Client: What surface of the target does this binder cover?

Consultant: A mostly helical patch on an ATP-binding protein from Rhodococcus, where small and hydrophobic side chains lie among charged ones.

Client: The target sequence is: MLTITTGLPGAGKTTFARAWVATDPQRRARVNRDDLRAMLFDAHGVLDPEQEDAVTAIERAAVANLLGVGMDVIVDATHLTDARRAVWTELAAVMGHDVVTHVIDTPVEECIRRDAARGAAGGRCVGADVITALDEKRRLAALDRG

The starting antibody Fv, numbered sequentially along each chain, is: VH: EVQLQESGPSLVKPSQTLSLTCSVTGDTLTSYIWSWIRKFPGNKLEYMGYIIFNGRTNYHPSLKSRISITRDTSKNQHYLQLSSVTTEDTATYYCANNLPEYWGEGTLVTVSA VL: DIVLTQSPATLSVTPGDSVSLSCRASQSVSASLHWYQQKSHESPRLLIKYAEELNSGIPSRFSGSGSGTDFTLSINSVETEDFGMYFCQQNYKRDSTFGGGTKLEIK

Predicted structure:
């Protein structure tokens, strides 16, 4: 089974995904792009294009291999556009699975507060302006462009 | 980087089986889908089917009775077999990975008496 | 099968012109639509993946847009090396198909 989260930065996707794995840790795995950046390159936020390509390739390979050995997998990321979700729909279909999308609909103001707190604790900080822009773009989603 | 190279006969007689090999080199760590695609005279492309890293296959419905895609992981090779060929199977045959992301150089196979 | 209809079939332009190529799907493919270039005697080259994402190593004059059924490949200021065939491809779920192609040729 492939599950993907969707929600604004700071919405609580990682908290949900970690709890979901903890329910059955022998059969459930979490893949998170920010953790891959930190693990591979000791970095927060967006990397150089070649490094971002490597992270993308490893993220997809990790999900494919985990599904292939019979694990249930959650991909913990924002997934706010059709293009970002289509990657996982395609991979799941090839592996013989559907994608389940888990929506985390935390209010924008709470997302901004949580994002700032995460940044102050040494984690990734996306910033209030970016989160607000993503929320507005999401609300105007009559446009199917990623 | 992944490099793919097709090999096999360039001429096949009608009713025979077309057999092609795809040899893969380079970094295949992130390649998990291996596909065959052909281009007919007149620039029409057809996605024939694929095999994934665990051996599962999917074939275009129009080819399902005639096509077989297999692999030998120890040689890093994938194989296409297309049985009962006709002149309508004359095409350039490509192997590819994933989306496709990388394509082989292609090999022209002519089916004629 | 999901049918991809490309238009126009042929587009004659002068280097420096900006152009748009259309791909229309017979049913929604979400953003699972990709664009390829194939020059004479060459293999196809991936230009745009997932409707809008520029593939590594592709010049920024190429861009893509769309979702669902209507997709566009744009070339801003065509260069002489851009002439050739352009194909769209969908891989929504398991069954992949290609469009019929657009030939971009010098006027």
């Amino acid at each position: 089974m492939l599950t993907i989260t969707t929600g604004l930065p700071g919405a609580g996707k990682t908290t949900f995904a970690r709890a979901w794995v903890a329910t059955d840790p022998q059969r459930r795995a979490r893949v998170n792009r920010d953790d891959l950046r930190a693990m591979l390159f000791d970095a927060h936020g967006v990397l150089d294009p070649e490094q971002e390509d490597a992270v993308t390739a490893i993220e997809r390979a990790a999900v494919a291999n985990l599904l292939g050995v019979g694990m249930d997998v959650i991909v913990d990321a924002t997934h706010l556009t059709d293009a970002r979700r289509a990657v996982w729909t395609e991979l799941a279909a090839v592996m013989g699975h559907d994608v389940v999308t888990h929506v985390i609909d935390t209010p924008v103001e709470e997302c901004i507060r949580r994002d700032a707190a995460r940044g102050a604790a040494g984690g990734r900080c996306v910033g209030a302006d970016v989160i607000t822009a993503l929320d507005e773009k999401r609300r105007l989603a009559a446009l199917d462009r990623g | 980087e992944v490099q793919l190279q097709e090999s096999g006969p360039s001429l096949v007689k009608p009713s025979q089986t077309l057999s092609l090999t795809c040899s893969v080199t380079g970094d295949t760590l992130t390649s998990y889908i291996w596909s065959w695609i052909r281009k007919f005279p007149g620039n029409k492309l057809e996605y024939m089917g694929y095999i994934i890293f665990n051996g599962r296959t999917n074939y275009h419905p129009s080819l399902k009775s005639r096509i077989s895609i297999t692999r030998d992981t120890s040689k890093n090779q994938h194989y296409l077999q297309l049985s009962s060929v006709t002149t309508e199977d004359t095409a350039t045959y490509y192997c590819a990975n994933n989306l496709p992301e990388y394509w082989g150089e292609g090999t022209l196979v002519t089916v004629s008496a | 099968d999901i049918v991809l209809t490309q238009s126009p079939a042929t587009l004659s332009v002068t280097p420096g012109d900006s152009v748009s190529l259309s791909c229309r799907a017979s049913q929604s493919v979400s953003a699972s639509l990709h664009w390829y270039q194939q020059k004479s005697h060459e293999s196809p080259r991936l230009l745009i993946k997932y409707a809008e994402e520029l593939n590594s190593g592709i010049p920024s004059r190429f861009s893509g847009s769309g979702s669902g059924t209507d997709f566009t490949l744009s070339i801003n200021s065509v260069e002489t090396e851009d002439f050739g065939m352009y194909f769209c491809q969908q891989n929504y779920k398991r069954d992949s198909t290609f469009g019929g192609g657009t030939k971009l040729e010098i006027k």

How should I read your answers?

Consultant: Every structure, and every gain, loss or tie, is a computed estimate rather than a measurement. Each candidate is compared with the parent, the best design up to that point.

Client: What about VL S56Y? The serine in CDR-L2 hydrogen-bonds to target D53.

Consultant: It scores level with the parent, which stays. The tyrosine finds no stable contact, so that hydrogen bond appears dispensable.

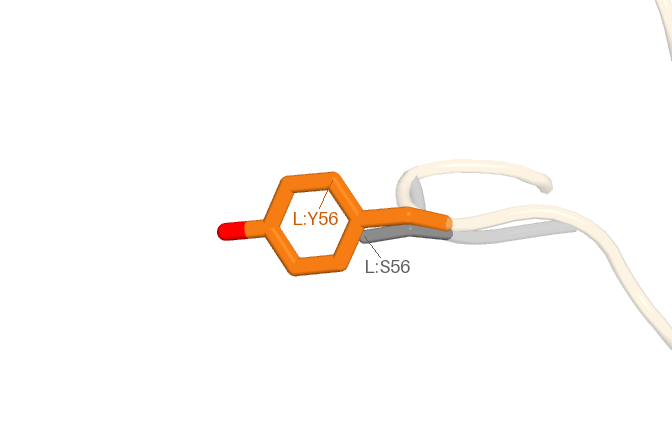
VL S56Y, with the old binder overlaid on the new pose, has no target residue near enough to draw; close-ups show old side chains gray, new ones orange and target residues blue. Each close-up shows one of several predicted models, with close polar atoms joined by dashes; some don't hold up in repeat predictions, and the text doesn't count them.

Client: In CDR-H2, VH R56 hydrogen-bonds to the backbone of target M95. What does R56Y do?

Consultant: Predicted affinity decreases, so arginine is retained. Tyrosine only grazes target V94, probably because its rigid ring cannot reach the backbone as a flexible arginine can.

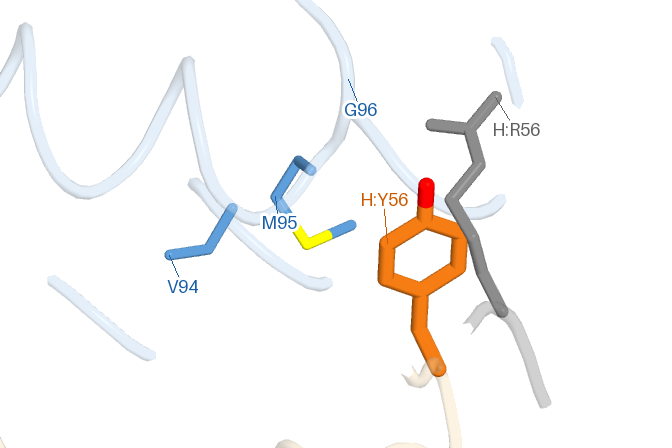
VH R56Y with target V94, M95 and G96.

Client: And VL N91Y, in CDR-L3? The asparagine lies against target E90 and hydrogen-bonds to it.

Consultant: This is predicted to boost binding, and it becomes the parent. The ring packs against target E90 and V94. New hydrogen bonds also link VL S32 and H34 to E90, and VH Y50 to the V94 backbone. The benefit may come more from these neighbors than from the ring itself.

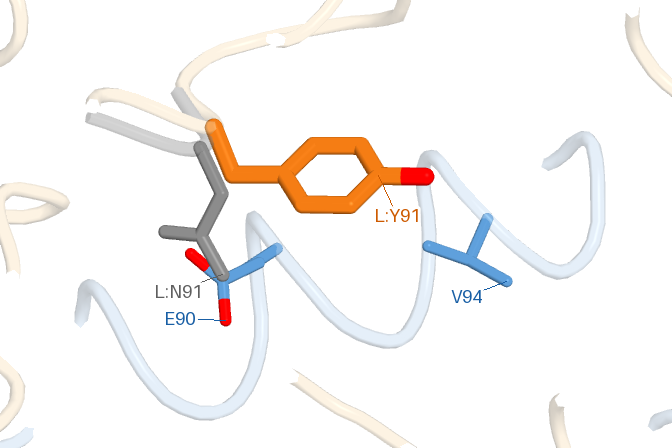
VL N91Y with target E90 and V94.

Client: VH L29, in CDR-H1, just brushes target A61. How does L29I fare?

Consultant: Predicted affinity is essentially unchanged, and the parent stands. Isoleucine makes the same faint contact. The salt bridge from VL E53 to target R84 disappears at no evident cost.

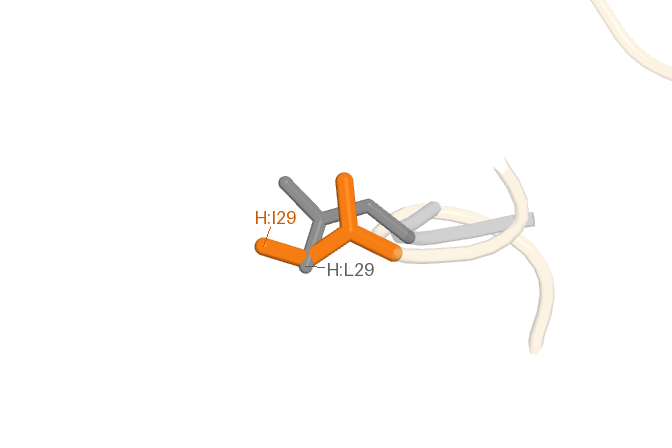
VH L29I, with no target residue near enough to draw.

Client: Take VL Y50Q with VL E52G, both in CDR-L2. Y50 covers target A86, V87 and E90 and hydrogen-bonds to E90, while E52 rests on A83.

Consultant: The pair scores below the parent and is dropped. Glutamine keeps the hydrogen bond and touches A83, A86 and V87, but glycine loses its hold, and VH T30 leaves target A61. Less side-chain surface against the helix could explain it, though either mutation may be responsible.

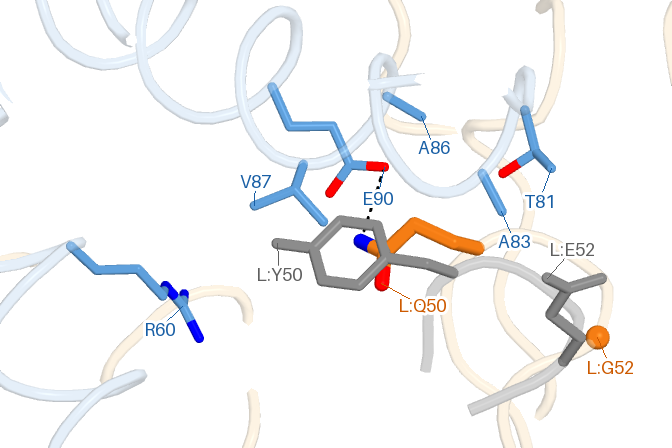
VL Y50Q and E52G with target residues including A83, A86, V87 and E90.

Client: What about VH Y32L with VH I52L? Y32 in CDR-H1 contacts target A61, A64 and L91, and I52 in CDR-H2 contacts M95.

Consultant: Predicted affinity increases, and both mutations are carried forward. L32 sits against target R60 and A64, and L52 stays on M95. The leucines may fit these helices more comfortably, but neither can be credited alone. Some contacts vanish, including VH F53 with target G68 and a bond from VH R56 to the V94 backbone, so the contacts leave the gain partly unexplained.

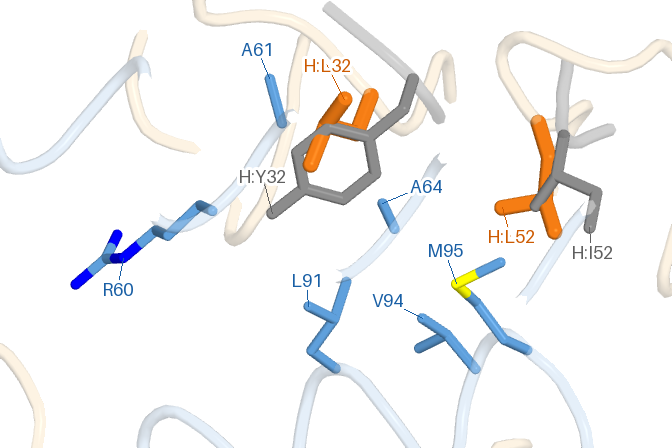
VH Y32L and I52L with target R60, A61, A64, L91, V94 and M95.

Client: VH I33, in CDR-H1, leans on target V94. Does I33L matter?

Consultant: It scores about the same, so isoleucine remains. Leucine covers V94 too, as one might expect of a similarly sized hydrophobic group.

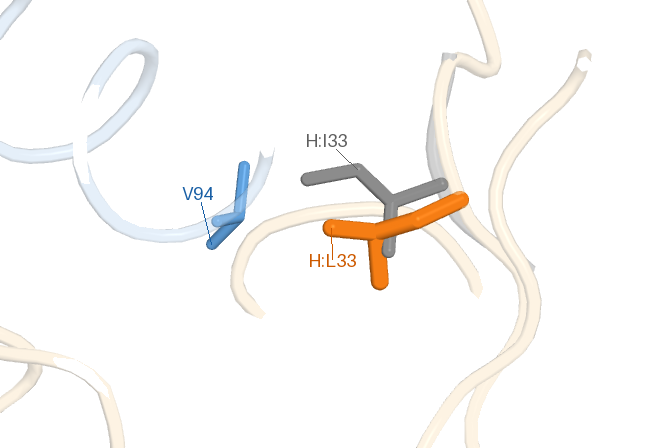
VH I33L with target V94.

Client: And VH Y50G? That CDR-H2 tyrosine packs against target V94 and hydrogen-bonds to its backbone.

Consultant: It is predicted to diminish binding and is not kept. Glycine offers neither contact. VH N58 picks up a bond to the V94 backbone, and VH L99 meets target E90 and V94, but they apparently cannot replace a side chain that supplies both a ring and a hydroxyl.

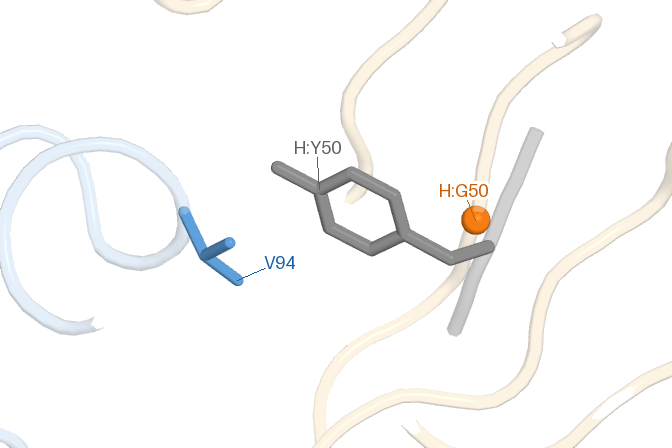
VH Y50G with target V94.

Client: Consider VH F53L with VL Y50I. F53 in CDR-H2 spans target A64, N65 and M95. VL Y50 spans A83, A86, V87 and E90, with a hydrogen bond to E90.

Consultant: Predicted affinity is far lower, so the parent stays. L53 has no lasting contact, and I50 reaches only A83. The shorter aliphatic groups probably leave both patches uncovered, although their shares of the loss cannot be separated.

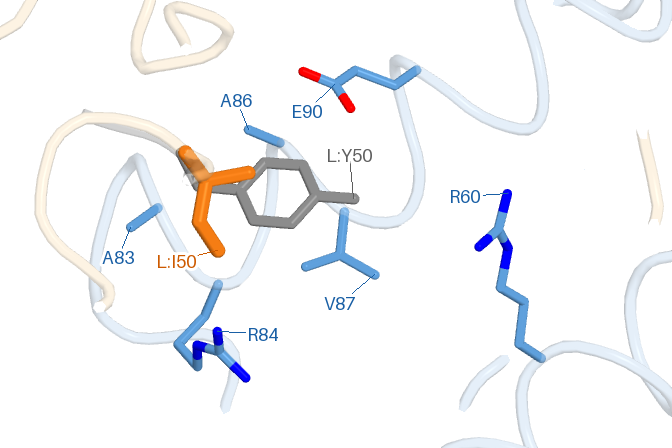
VL Y50I with target residues including A83, A86, V87 and E90.

Client: How about VL A31R with VL Y91R? A31 in CDR-L1 sits against target D82 and A83, and Y91 against E90 and V94.

Consultant: This candidate scores far below the parent and is set aside. R31 keeps its contacts and adds a salt bridge to target D144, while R91 touches E90 without forming one and loses V94. The bond from VL S67 to target D82 also breaks. Fitting two long, charged side chains here may cost more than nearby acids repay.

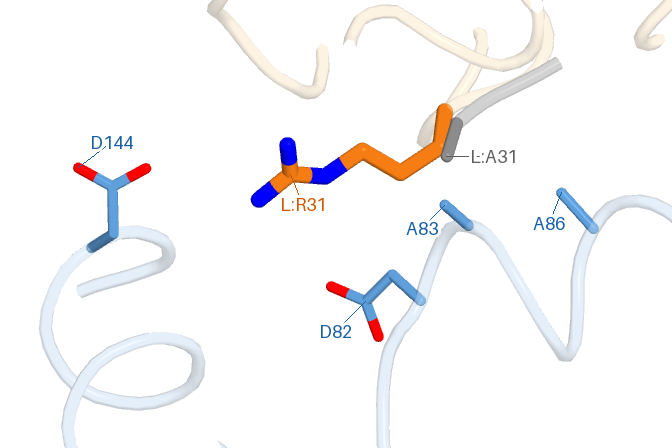
VL A31R with target D82, A83, A86 and D144.

Client: What if VH I33, on target V94, is shortened with I33V?

Consultant: Predicted affinity holds roughly steady, and the parent is unchanged. Valine hardly reaches V94, which suggests that close packing from this position is optional.

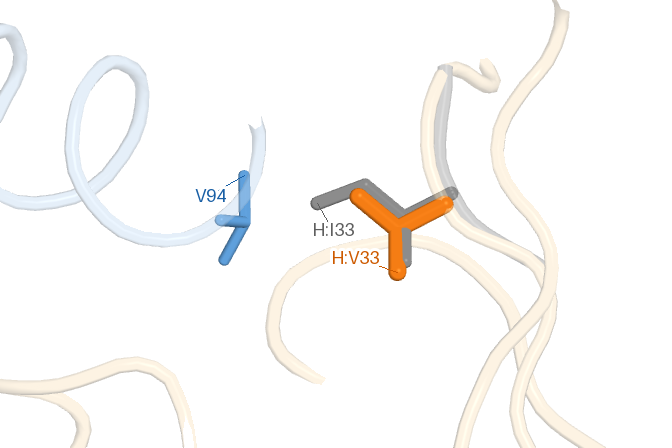
VH I33V with target V94.

Client: And VL Y91G, removing the ring that lies on target E90 and V94?

Consultant: Predicted affinity is higher, making this the new parent. Glycine only skims E90, so direct contacts do not explain the gain. Tyrosine and glycine both improve on the original asparagine, perhaps because both leave E90 free to pair with VL S32 and H34, with glycine also easing crowding.

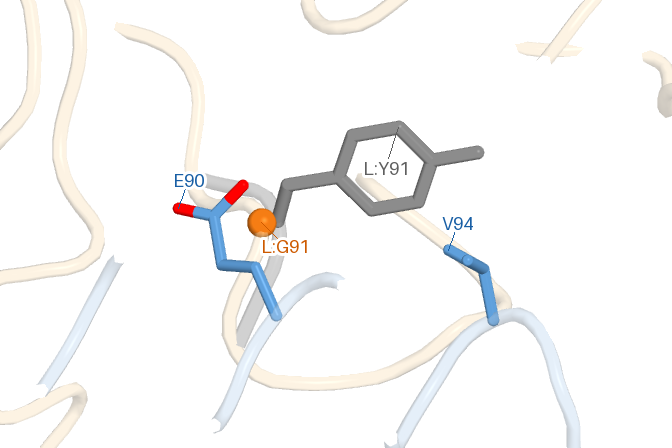
VL Y91G with target E90 and V94.

Client: What of VH L99K with VL S32H? L99 in CDR-H3 grazes target E90, while S32 in CDR-L1 packs against it and hydrogen-bonds to it.

Consultant: Predicted affinity decreases sharply, and neither is kept. Lysine still scarcely meets E90. Histidine contacts target A86, T89 and E90, hydrogen-bonding to the latter two, but VH L52 loses target V94 and VL A31 loses A83. An unpaired lysine charge or a histidine wedging the surfaces apart could be the cause.

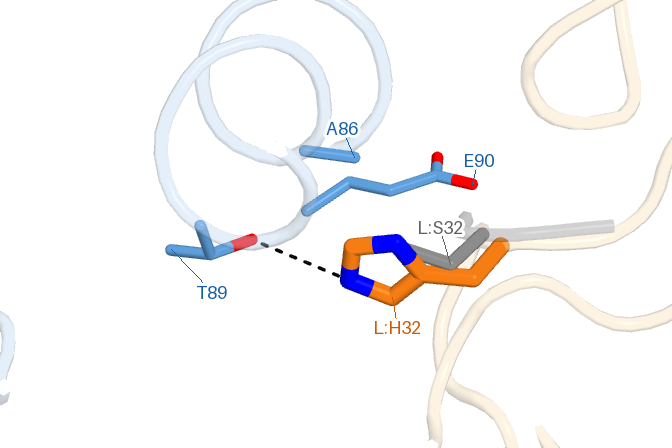
VL S32H with target A86, T89 and E90.

Client: With this parent, what does VH I33L do to the isoleucine's contact with target V94?

Consultant: The candidate again scores on a par with the parent, which stays. Leucine preserves the contact, so the two look interchangeable here.

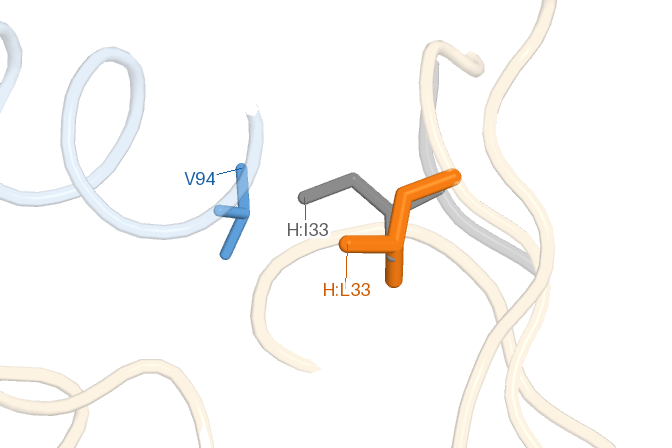
VH I33L with target V94.

Client: VL S30, in CDR-L1, has only a glancing contact with target D82. What about S30W?

Consultant: Predicted affinity shows no real change, and serine stays. Tryptophan hardly touches D82 either, so its bulk probably points away from the target. VH R56 regains its bond to the target M95 backbone without evident benefit.

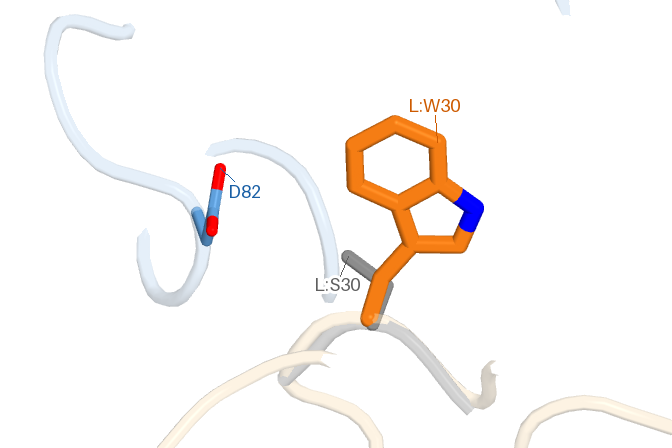
VL S30W with target D82.

Client: Which design is best overall?

Consultant: The one carrying VH Y32L, VH I52L and VL N91G, reached by way of tyrosine. It scores far above the start, and its interface is predicted with confidence.

Its sequence is: VH: EVQLQESGPSLVKPSQTLSLTCSVTGDTLTSLIWSWIRKFPGNKLEYMGYILFNGRTNYHPSLKSRISITRDTSKNQHYLQLSSVTTEDTATYYCANNLPEYWGEGTLVTVSA VL: DIVLTQSPATLSVTPGDSVSLSCRASQSVSASLHWYQQKSHESPRLLIKYAEELNSGIPSRFSGSGSGTDFTLSINSVETEDFGMYFCQQGYKRDSTFGGGTKLEIK

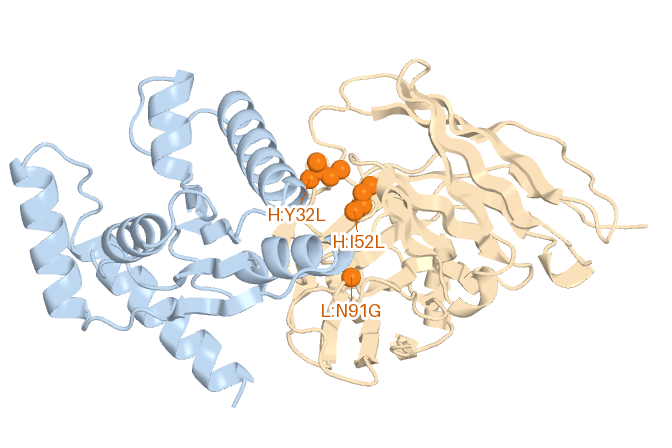
The final complex, with the target pale blue, the binder pale orange and side chains that differ from the start as orange spheres.

Client: So what does this target want from a binder?

Consultant: The predictions favor hydrophobic cover over target A64, V94 and M95. That means leucines at VH 32 and 52, supported as a pair, and tyrosine at VH 50, whose hydroxyl can reach the V94 backbone. They also favor keeping the rings of VH F53, over A64, N65 and M95, and VL Y50, over A83 to E90, though those are only changed alongside other mutations.

Around target E90, the favored arrangement has compact hydrogen-bond donors, VL S32 and H34, with glycine at VL 91. Arginine is preferred to tyrosine at VH 56. VH 33 accepts isoleucine, leucine or valine, and added bulk at VL 30 or 56 earns nothing.

The predictions argue against stripping the interface rings at VH 50, VH 53 and VL 50, and against adding long positive side chains merely because acids are near. Both candidates that add such charges fare far worse, even with a new salt bridge or hydrogen bond.